# Designing a helical minibinder against RusA

A largely helical protein surface offers a binder few free backbone groups to pair with, so recognition depends mostly on fitting side chains. This site mixes small alanine and glycine residues with tyrosine rings and charged groups. The chemical problem is to cover the nonpolar patches without crowding them or leaving polar atoms buried and unpaired.

The target is RusA, a crossover junction endodeoxyribonuclease from Thermincola ferriacetica, and the binder is a 90-residue miniprotein.

Target sequence: MLEKITLIIPGRPVPMVRMTRRGKYVKPRAQQYLDYLNAIAGYCYTVRPRPLLWDNISVDAAVYLPEGRRGDLDNYLKAFLDGLQRGGVFTDDKIVTEARVKIIPCPRGREKAEITIRKIG

Starting binder sequence: SLLSEEEFEKLKELFPKAIIKIMDIYGEAGDKDEDVSEELKKVYDEEFDDFKKVVKNKEVLDKLIKLKKKADEEGGFVKVMDDFIKIVFQ

All structures and binding effects described here come from computational prediction, with no laboratory measurement behind them. In each round, a script makes a replacement in the current lead, the best design so far, and the variant is compared with that lead.

## The binder's first helix and the target's helical face

Round 1 tests F15Y. In the starting design, binder Phe15 lies against target Gly42, where the absence of a side chain leaves room for a ring. The replacement is predicted to be tolerated, with no clear change, and is not kept. Tyr15 still covers Gly42 and adds a hydrogen bond to the backbone of target Asn38, while binder Phe89 gains contact with target Thr46. The new bond may only repay the cost of taking the hydroxyl out of water.

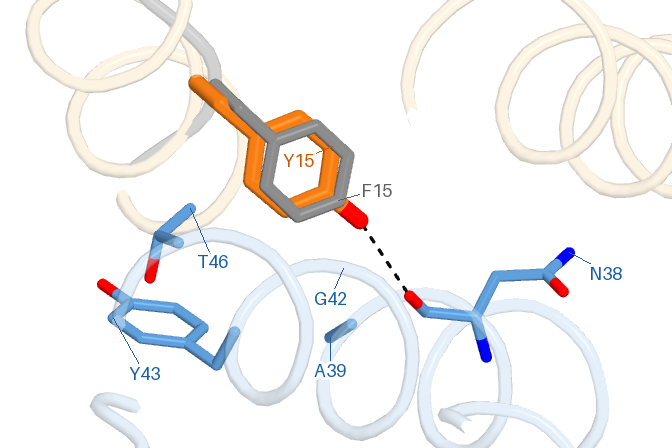
F15Y beside target Asn38, Gly42 and Tyr43, with the old side chain in gray, the new one in orange and target residues in blue. The close-ups each come from a single predicted structure, whose polar contacts are dashed; the text counts only contacts that most of the models share.

Round 2 makes M23F, putting a rigid ring in place of the flexible methionine that rests on target Tyr36. Predicted binding stays about level, so Met23 remains. Phe23 keeps the Tyr36 contact and also reaches target Asp35. The ring appears to fit, but a carboxylate is probably an unrewarding neighbor for extra nonpolar surface.

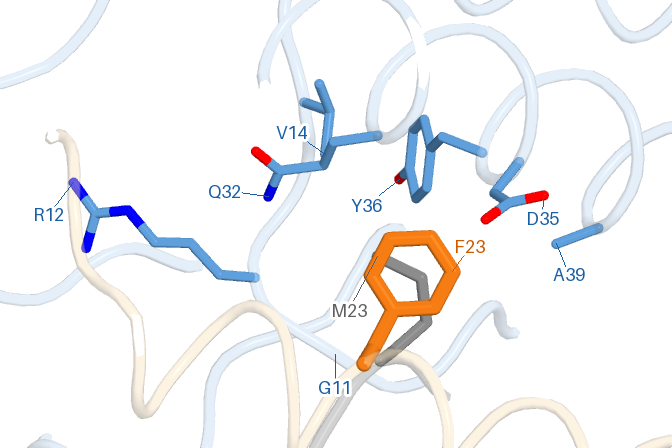
M23F with target Gly11, Asp35 and Tyr36 among the surrounding residues.

In round 3, I19V shortens a binder side chain that sits against target Ala39 and Tyr43. The result is neither a predicted gain nor a loss, and the lead is unchanged. Val19 holds both contacts and also meets target Pro10, although binder Gln90 no longer rests against target Tyr45. Either branched hydrocarbon seems able to cover this nonpolar patch.

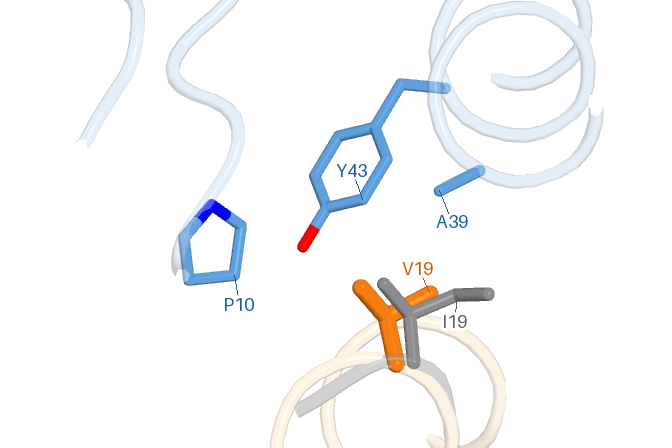
I19V next to target Pro10, Ala39 and Tyr43.

Round 4 enlarges the binder ring over target Gly42 with F15W. This is predicted to be tolerated without being an improvement, and Phe15 stays. Trp15 spreads across target Ala39, Gly42 and Tyr43. The contacts do not explain why wider coverage brings no benefit.

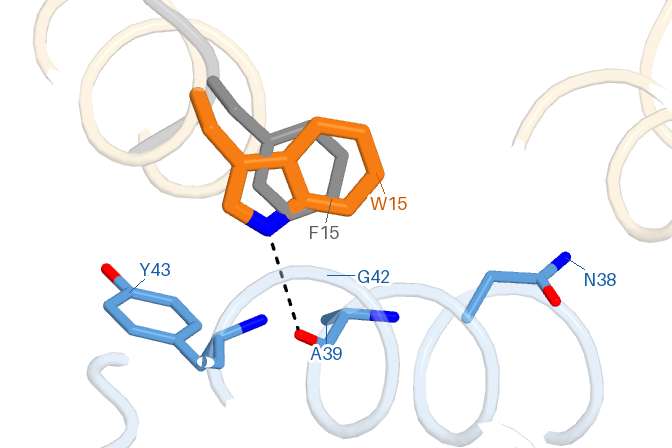
F15W with target Asn38, Ala39, Gly42 and Tyr43.

Round 5 introduces Y26N. Binder Tyr26 lies along target Gln32 and Asp35 and forms a hydrogen bond with Asp35. The replacement is predicted to diminish binding and is dropped. Asn26 still touches Gln32 and still bonds to Asp35, but it no longer packs against the aspartate, which binder Met23 now contacts. Since the hydrogen bond survives, the tyrosine's value probably lies partly in its broad, rigid ring.

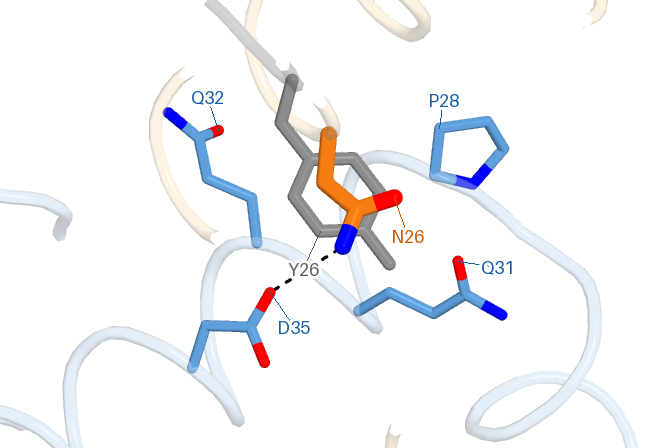
Y26N near target Gln32 and Asp35, with the old binder laid onto the new pose.

## The edge around target Tyr45 and Thr46

Round 6 uses K12A to trim away the long, positive binder side chain that leans on target Thr46. The predicted effect is neutral, and the lead keeps Lys12. The binder does shift, bringing Ala12 against target Tyr45. Binder Phe8 trades target Arg48 for Tyr45 and Arg50, and binder Phe15 reaches target Asn38. Binder Ile19 leaves target Tyr43, and binder Tyr44 loses its hydrogen bond to target Asp35. The new contacts may offset the lost ones.

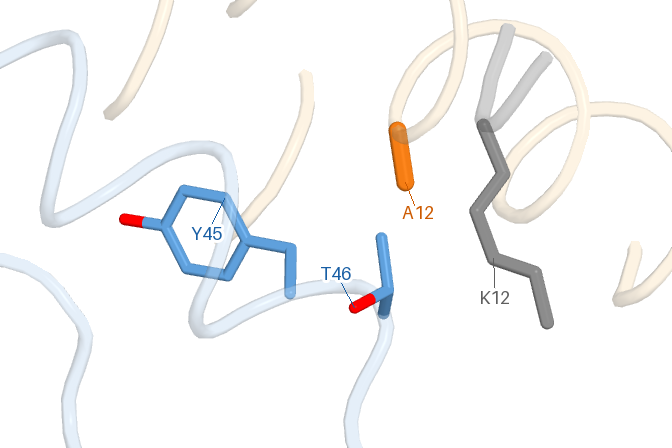
K12A beside target Tyr45 and Thr46.

Round 7 changes the binder's C-terminal residue with Q90F. Gln90 both rests against target Tyr45 and forms a hydrogen bond with it. A predicted loss follows, and the variant is set aside. Phe90 touches Tyr45 but cannot make that bond, and binder Ile19 loses contact with target Tyr43. A nonpolar ring at the chain end may be a poor exchange for a polar partner.

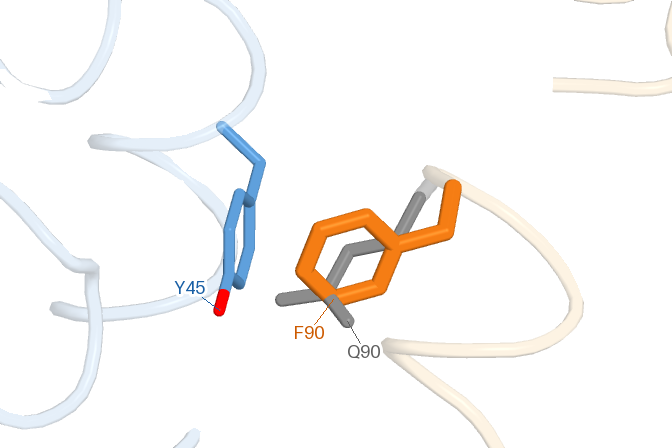
Q90F at target Tyr45, with the old binder superimposed on the new pose.

In round 8, F89Y adds a hydroxyl to another binder residue that lies against target Tyr45. The replacement is predicted to be damaging, so Phe89 stays. Tyr89 keeps the contact and bonds to the Tyr45 backbone. Meanwhile, binder Gln90 loses its hold on Tyr45, and binder Met81 leaves target Asn38. Satisfying the hydroxyl may pull the binder's fourth helix into a less favorable position.

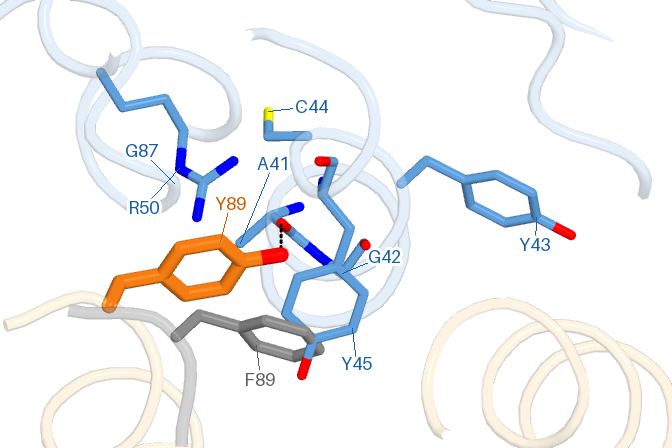
F89Y near target Gly42, Cys44 and Tyr45, with the old binder laid onto the new pose.

Round 9 tries K12W, placing a bulky indole where the binder's lysine meets target Thr46. Binding is predicted to diminish, and the replacement is discarded. The variant has no reliably predicted pose, so no contacts can be assigned to Trp12. Crowding at this edge is a possible cause, but remains a guess.

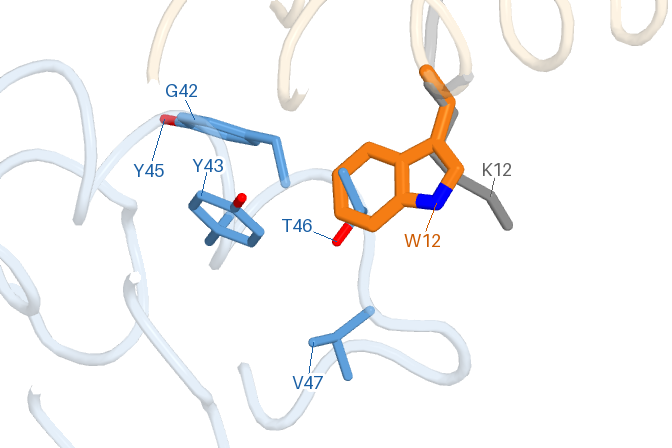
K12W near target Tyr43, Tyr45 and Thr46, with the variant laid onto the earlier design's pose.

Round 10 makes I85R in the binder's fourth helix, where Ile85 contacts target Asn38 and Tyr45. The outcome is a large predicted gain, and this variant becomes the current lead. Arg85 lies against Tyr45, while binder Asp82 takes up contact with Asn38. On the first helix, binder Ile19 reaches target Pro10 and binder Met23 reaches target Gly11. Arginine may suit this partly polar edge because its long stem can cover a ring while its charged tip stays hydrated, and the binder appears to settle differently as a whole.

Binder Met81 also leaves target Asn38, and binder Gln90 lets go of target Tyr45. The same contacts disappear with F89Y, so their loss alone cannot decide an outcome.

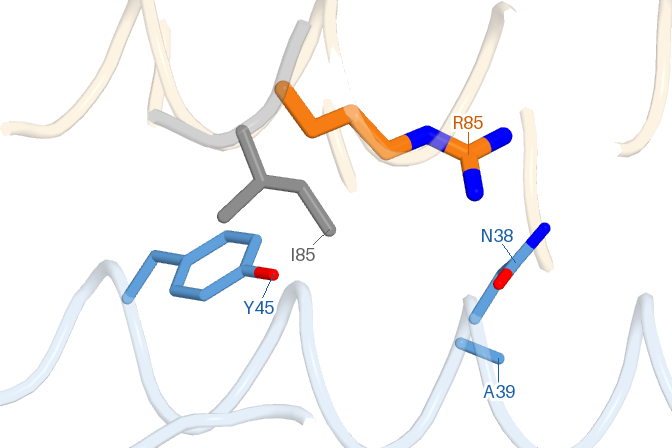
I85R with target Asn38, Ala39 and Tyr45, with the old binder overlaid on the new pose.

## Target Asp35, the Pro10 region and nearby binder loop

Round 11 applies Y44I to the lead that now carries Arg85. Binder Tyr44, on the second helix, forms a hydrogen bond with target Asp35. The replacement is predicted to be severely damaging and is not kept. Ile44 makes no stable contact with the target, and the pose moves. Binder Phe8 leaves target Thr46 and Arg48 and binder Phe15 leaves target Tyr43, while the first helix finds other contacts at target Asn38, Gly42 and Tyr45. Tyr44 probably helps position the binder. Its hydrogen bond may not be the whole reason, since K12A loses that bond in the starting design at no clear predicted cost.

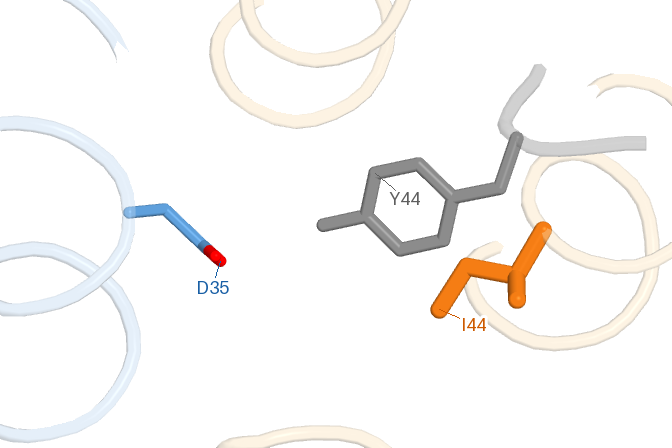
Y44I and target Asp35.

Round 12 tests M23L. In the current lead, binder Met23 touches target Gly11 and Tyr36. Predicted binding diminishes sharply, and methionine stays. Leu23 only grazes target Pro10 and Tyr36, and binder Ile19 loses its Pro10 contact. Leucine is similarly nonpolar, but shorter and branched. Together with the tolerance for phenylalanine in the starting design, this suggests that the position needs reach.

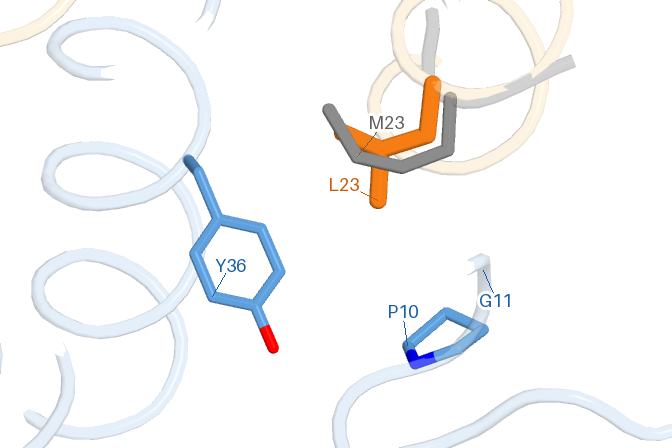
M23L beside target Pro10, Gly11 and Tyr36.

In round 13, P16H replaces a proline in the binder's first helix that rests against target Tyr43. The change is predicted to be advantageous, and the current lead now carries I85R+P16H. His16 forms a hydrogen bond with Tyr43, which proline's side chain cannot do. Removing proline also restores a backbone NH and may allow a more regular helix. This round cannot separate the two effects.

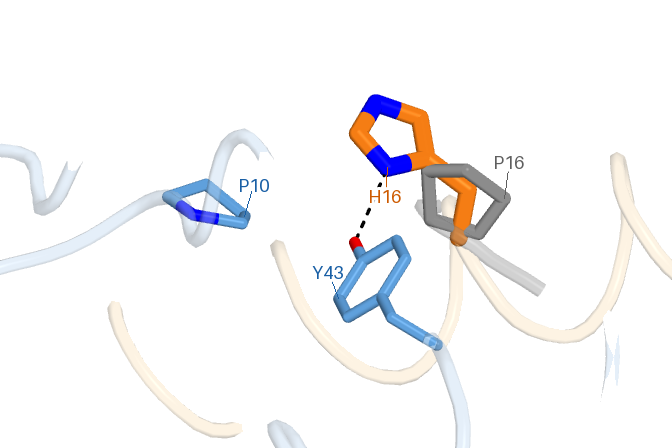
P16H next to target Pro10 and Tyr43.

Round 14 makes E34T in a binder loop, where Glu34 only brushes target Pro28. The replacement is predicted to be tolerated, with no advantage, and is not adopted. Thr34 is just as marginal to the interface, which probably explains why losing the charge and length matters so little.

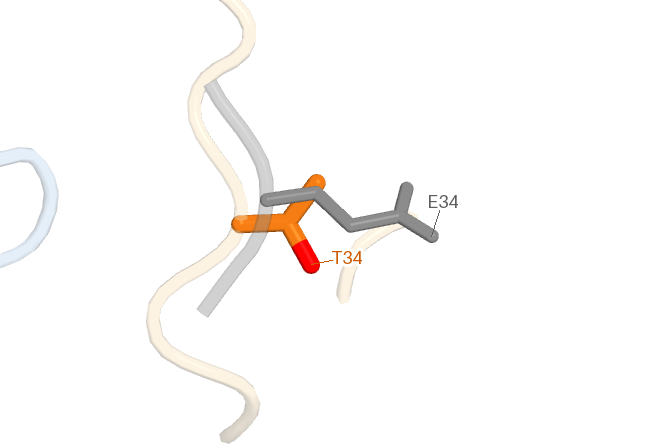
E34T, with no target residue close enough to be drawn.

## Around target Gly42, Thr46 and Arg86

Round 15 reverses a charge with K12E, at the binder lysine that contacts target Thr46. This gives a large predicted loss, and Lys12 is retained. Glu12 makes only glancing contact with target Tyr45, Thr46 and Arg48, and the binder slides. Binder Phe8 loses Thr46 and Arg48, binder Phe15 leaves target Tyr43, and both Phe15 and binder His16 move onto Thr46. No salt bridge forms with Arg48, despite the opposite charge. Alanine is tolerated here in the starting design, so an ill-suited carboxylate is a likelier cause than the missing lysine alone.

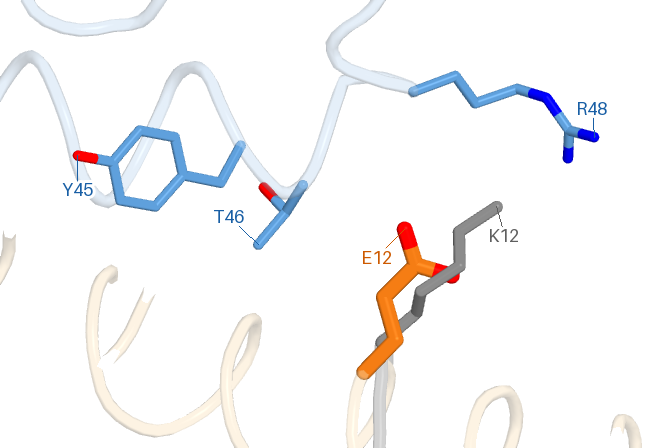
K12E near target Tyr45, Thr46 and Arg48, with the old binder laid onto the new pose.

In round 16, F15Q puts an amide in place of the binder ring that now covers target Gly42 and Tyr43. Predicted binding is essentially unchanged, and the lead keeps Phe15. Gln15 gives up Tyr43 but stays against Gly42 and bonds to its backbone, while binder Arg85 gains a hydrogen bond to the backbone of target Asn38. These polar contacts plausibly make up for the missing ring.

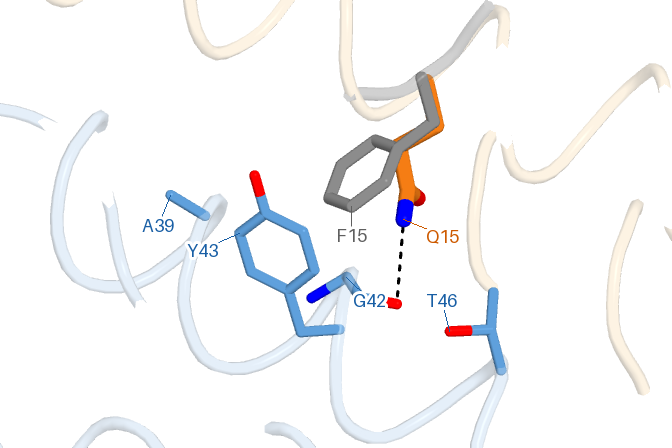
F15Q with target Ala39, Gly42, Tyr43 and Thr46.

Round 17 repeats F15W, this time in the I85R+P16H lead, where binder Phe15 contacts target Gly42 and Tyr43. Here the replacement is predicted to be damaging, and it is rejected. Trp15 again spans target Ala39, Gly42 and Tyr43, but binder Ile19 loses Tyr43. New hydrogen bonds from binder Asp31 and Asp33 to target Arg29 do not appear to compensate. The same replacement is neutral in round 4, so the altered interface may leave less room for an indole.

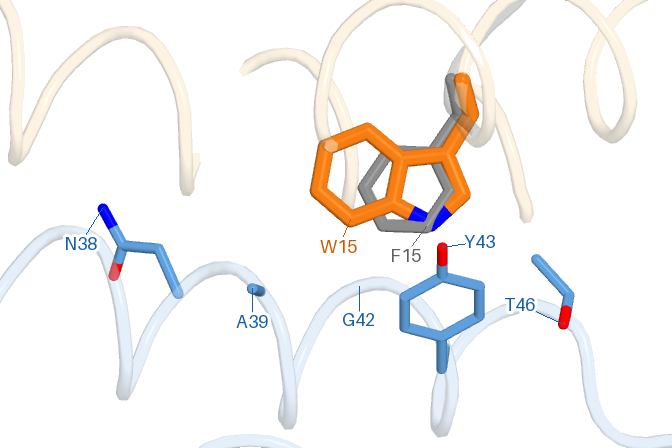
F15W beside target Ala39, Gly42, Tyr43 and Thr46.

Round 18 tests D82A. Binder Asp82 touches target Asn38 and Arg86, forms a hydrogen bond with target Tyr45 and makes a salt bridge with Arg86. Its removal is predicted to be tolerated, with no clear gain or loss, so the lead stands. Ala82 keeps only the Asn38 contact. The lost polar interactions may be worth little more than the same groups' interactions with water.

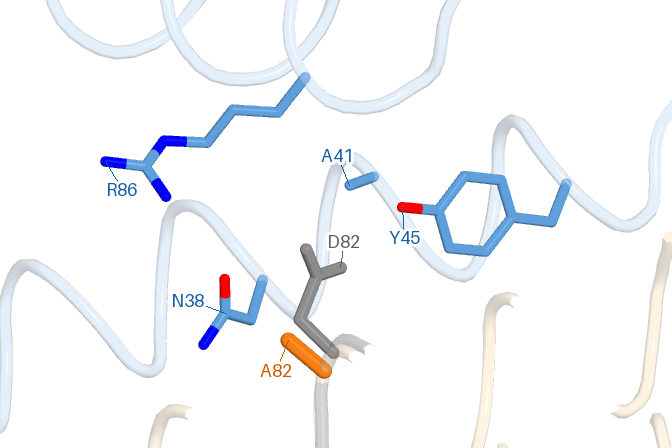
D82A with target Asn38, Ala41, Tyr45 and Arg86.

## The resulting design and what the site favors

The best design overall is I85R+P16H. It shows a large predicted gain over the starting binder, and its interface is modelled with confidence.

Final binder sequence: SLLSEEEFEKLKELFHKAIIKIMDIYGEAGDKDEDVSEELKKVYDEEFDDFKKVVKNKEVLDKLIKLKKKADEEGGFVKVMDDFRKIVFQ

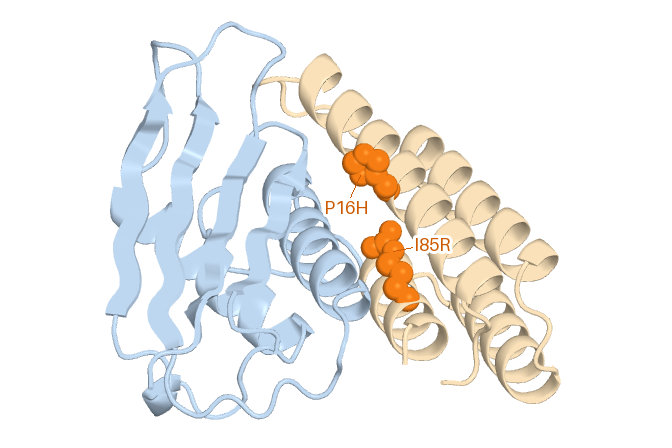
The whole final complex, with the target in pale blue, the binder in pale orange and the side chains that differ from the start as orange spheres.

The predictions favor a binder that covers the target's helical face from Gln32 to Thr46 and also reaches Pro10 and Gly11. At target Asp35, they favor tyrosines at binder positions 26 and 44, each offering a ring and a hydroxyl. Between target Gly11 and Tyr36, position 23 suits a long nonpolar side chain such as methionine. Position 19 accepts isoleucine or valine over target Ala39, and position 16 favors histidine as a hydrogen-bond partner for target Tyr43. Along target Tyr45, the preferred residues are arginine at binder position 85 and phenylalanine at 89.

Binder positions 34 and 82 appear permissive, and position 15 accepts phenylalanine, tyrosine or glutamine in the backgrounds tried. The predictions argue against tryptophan or glutamate at 12, leucine at 23, asparagine at 26, isoleucine at 44, tyrosine at 89 and phenylalanine at 90. They also disfavor tryptophan at 15 once Arg85 and His16 are present. Across the site, an added hydrogen bond or a wider contact does not by itself boost predicted binding, so each replacement is best judged together with its effect on the rest of the interface.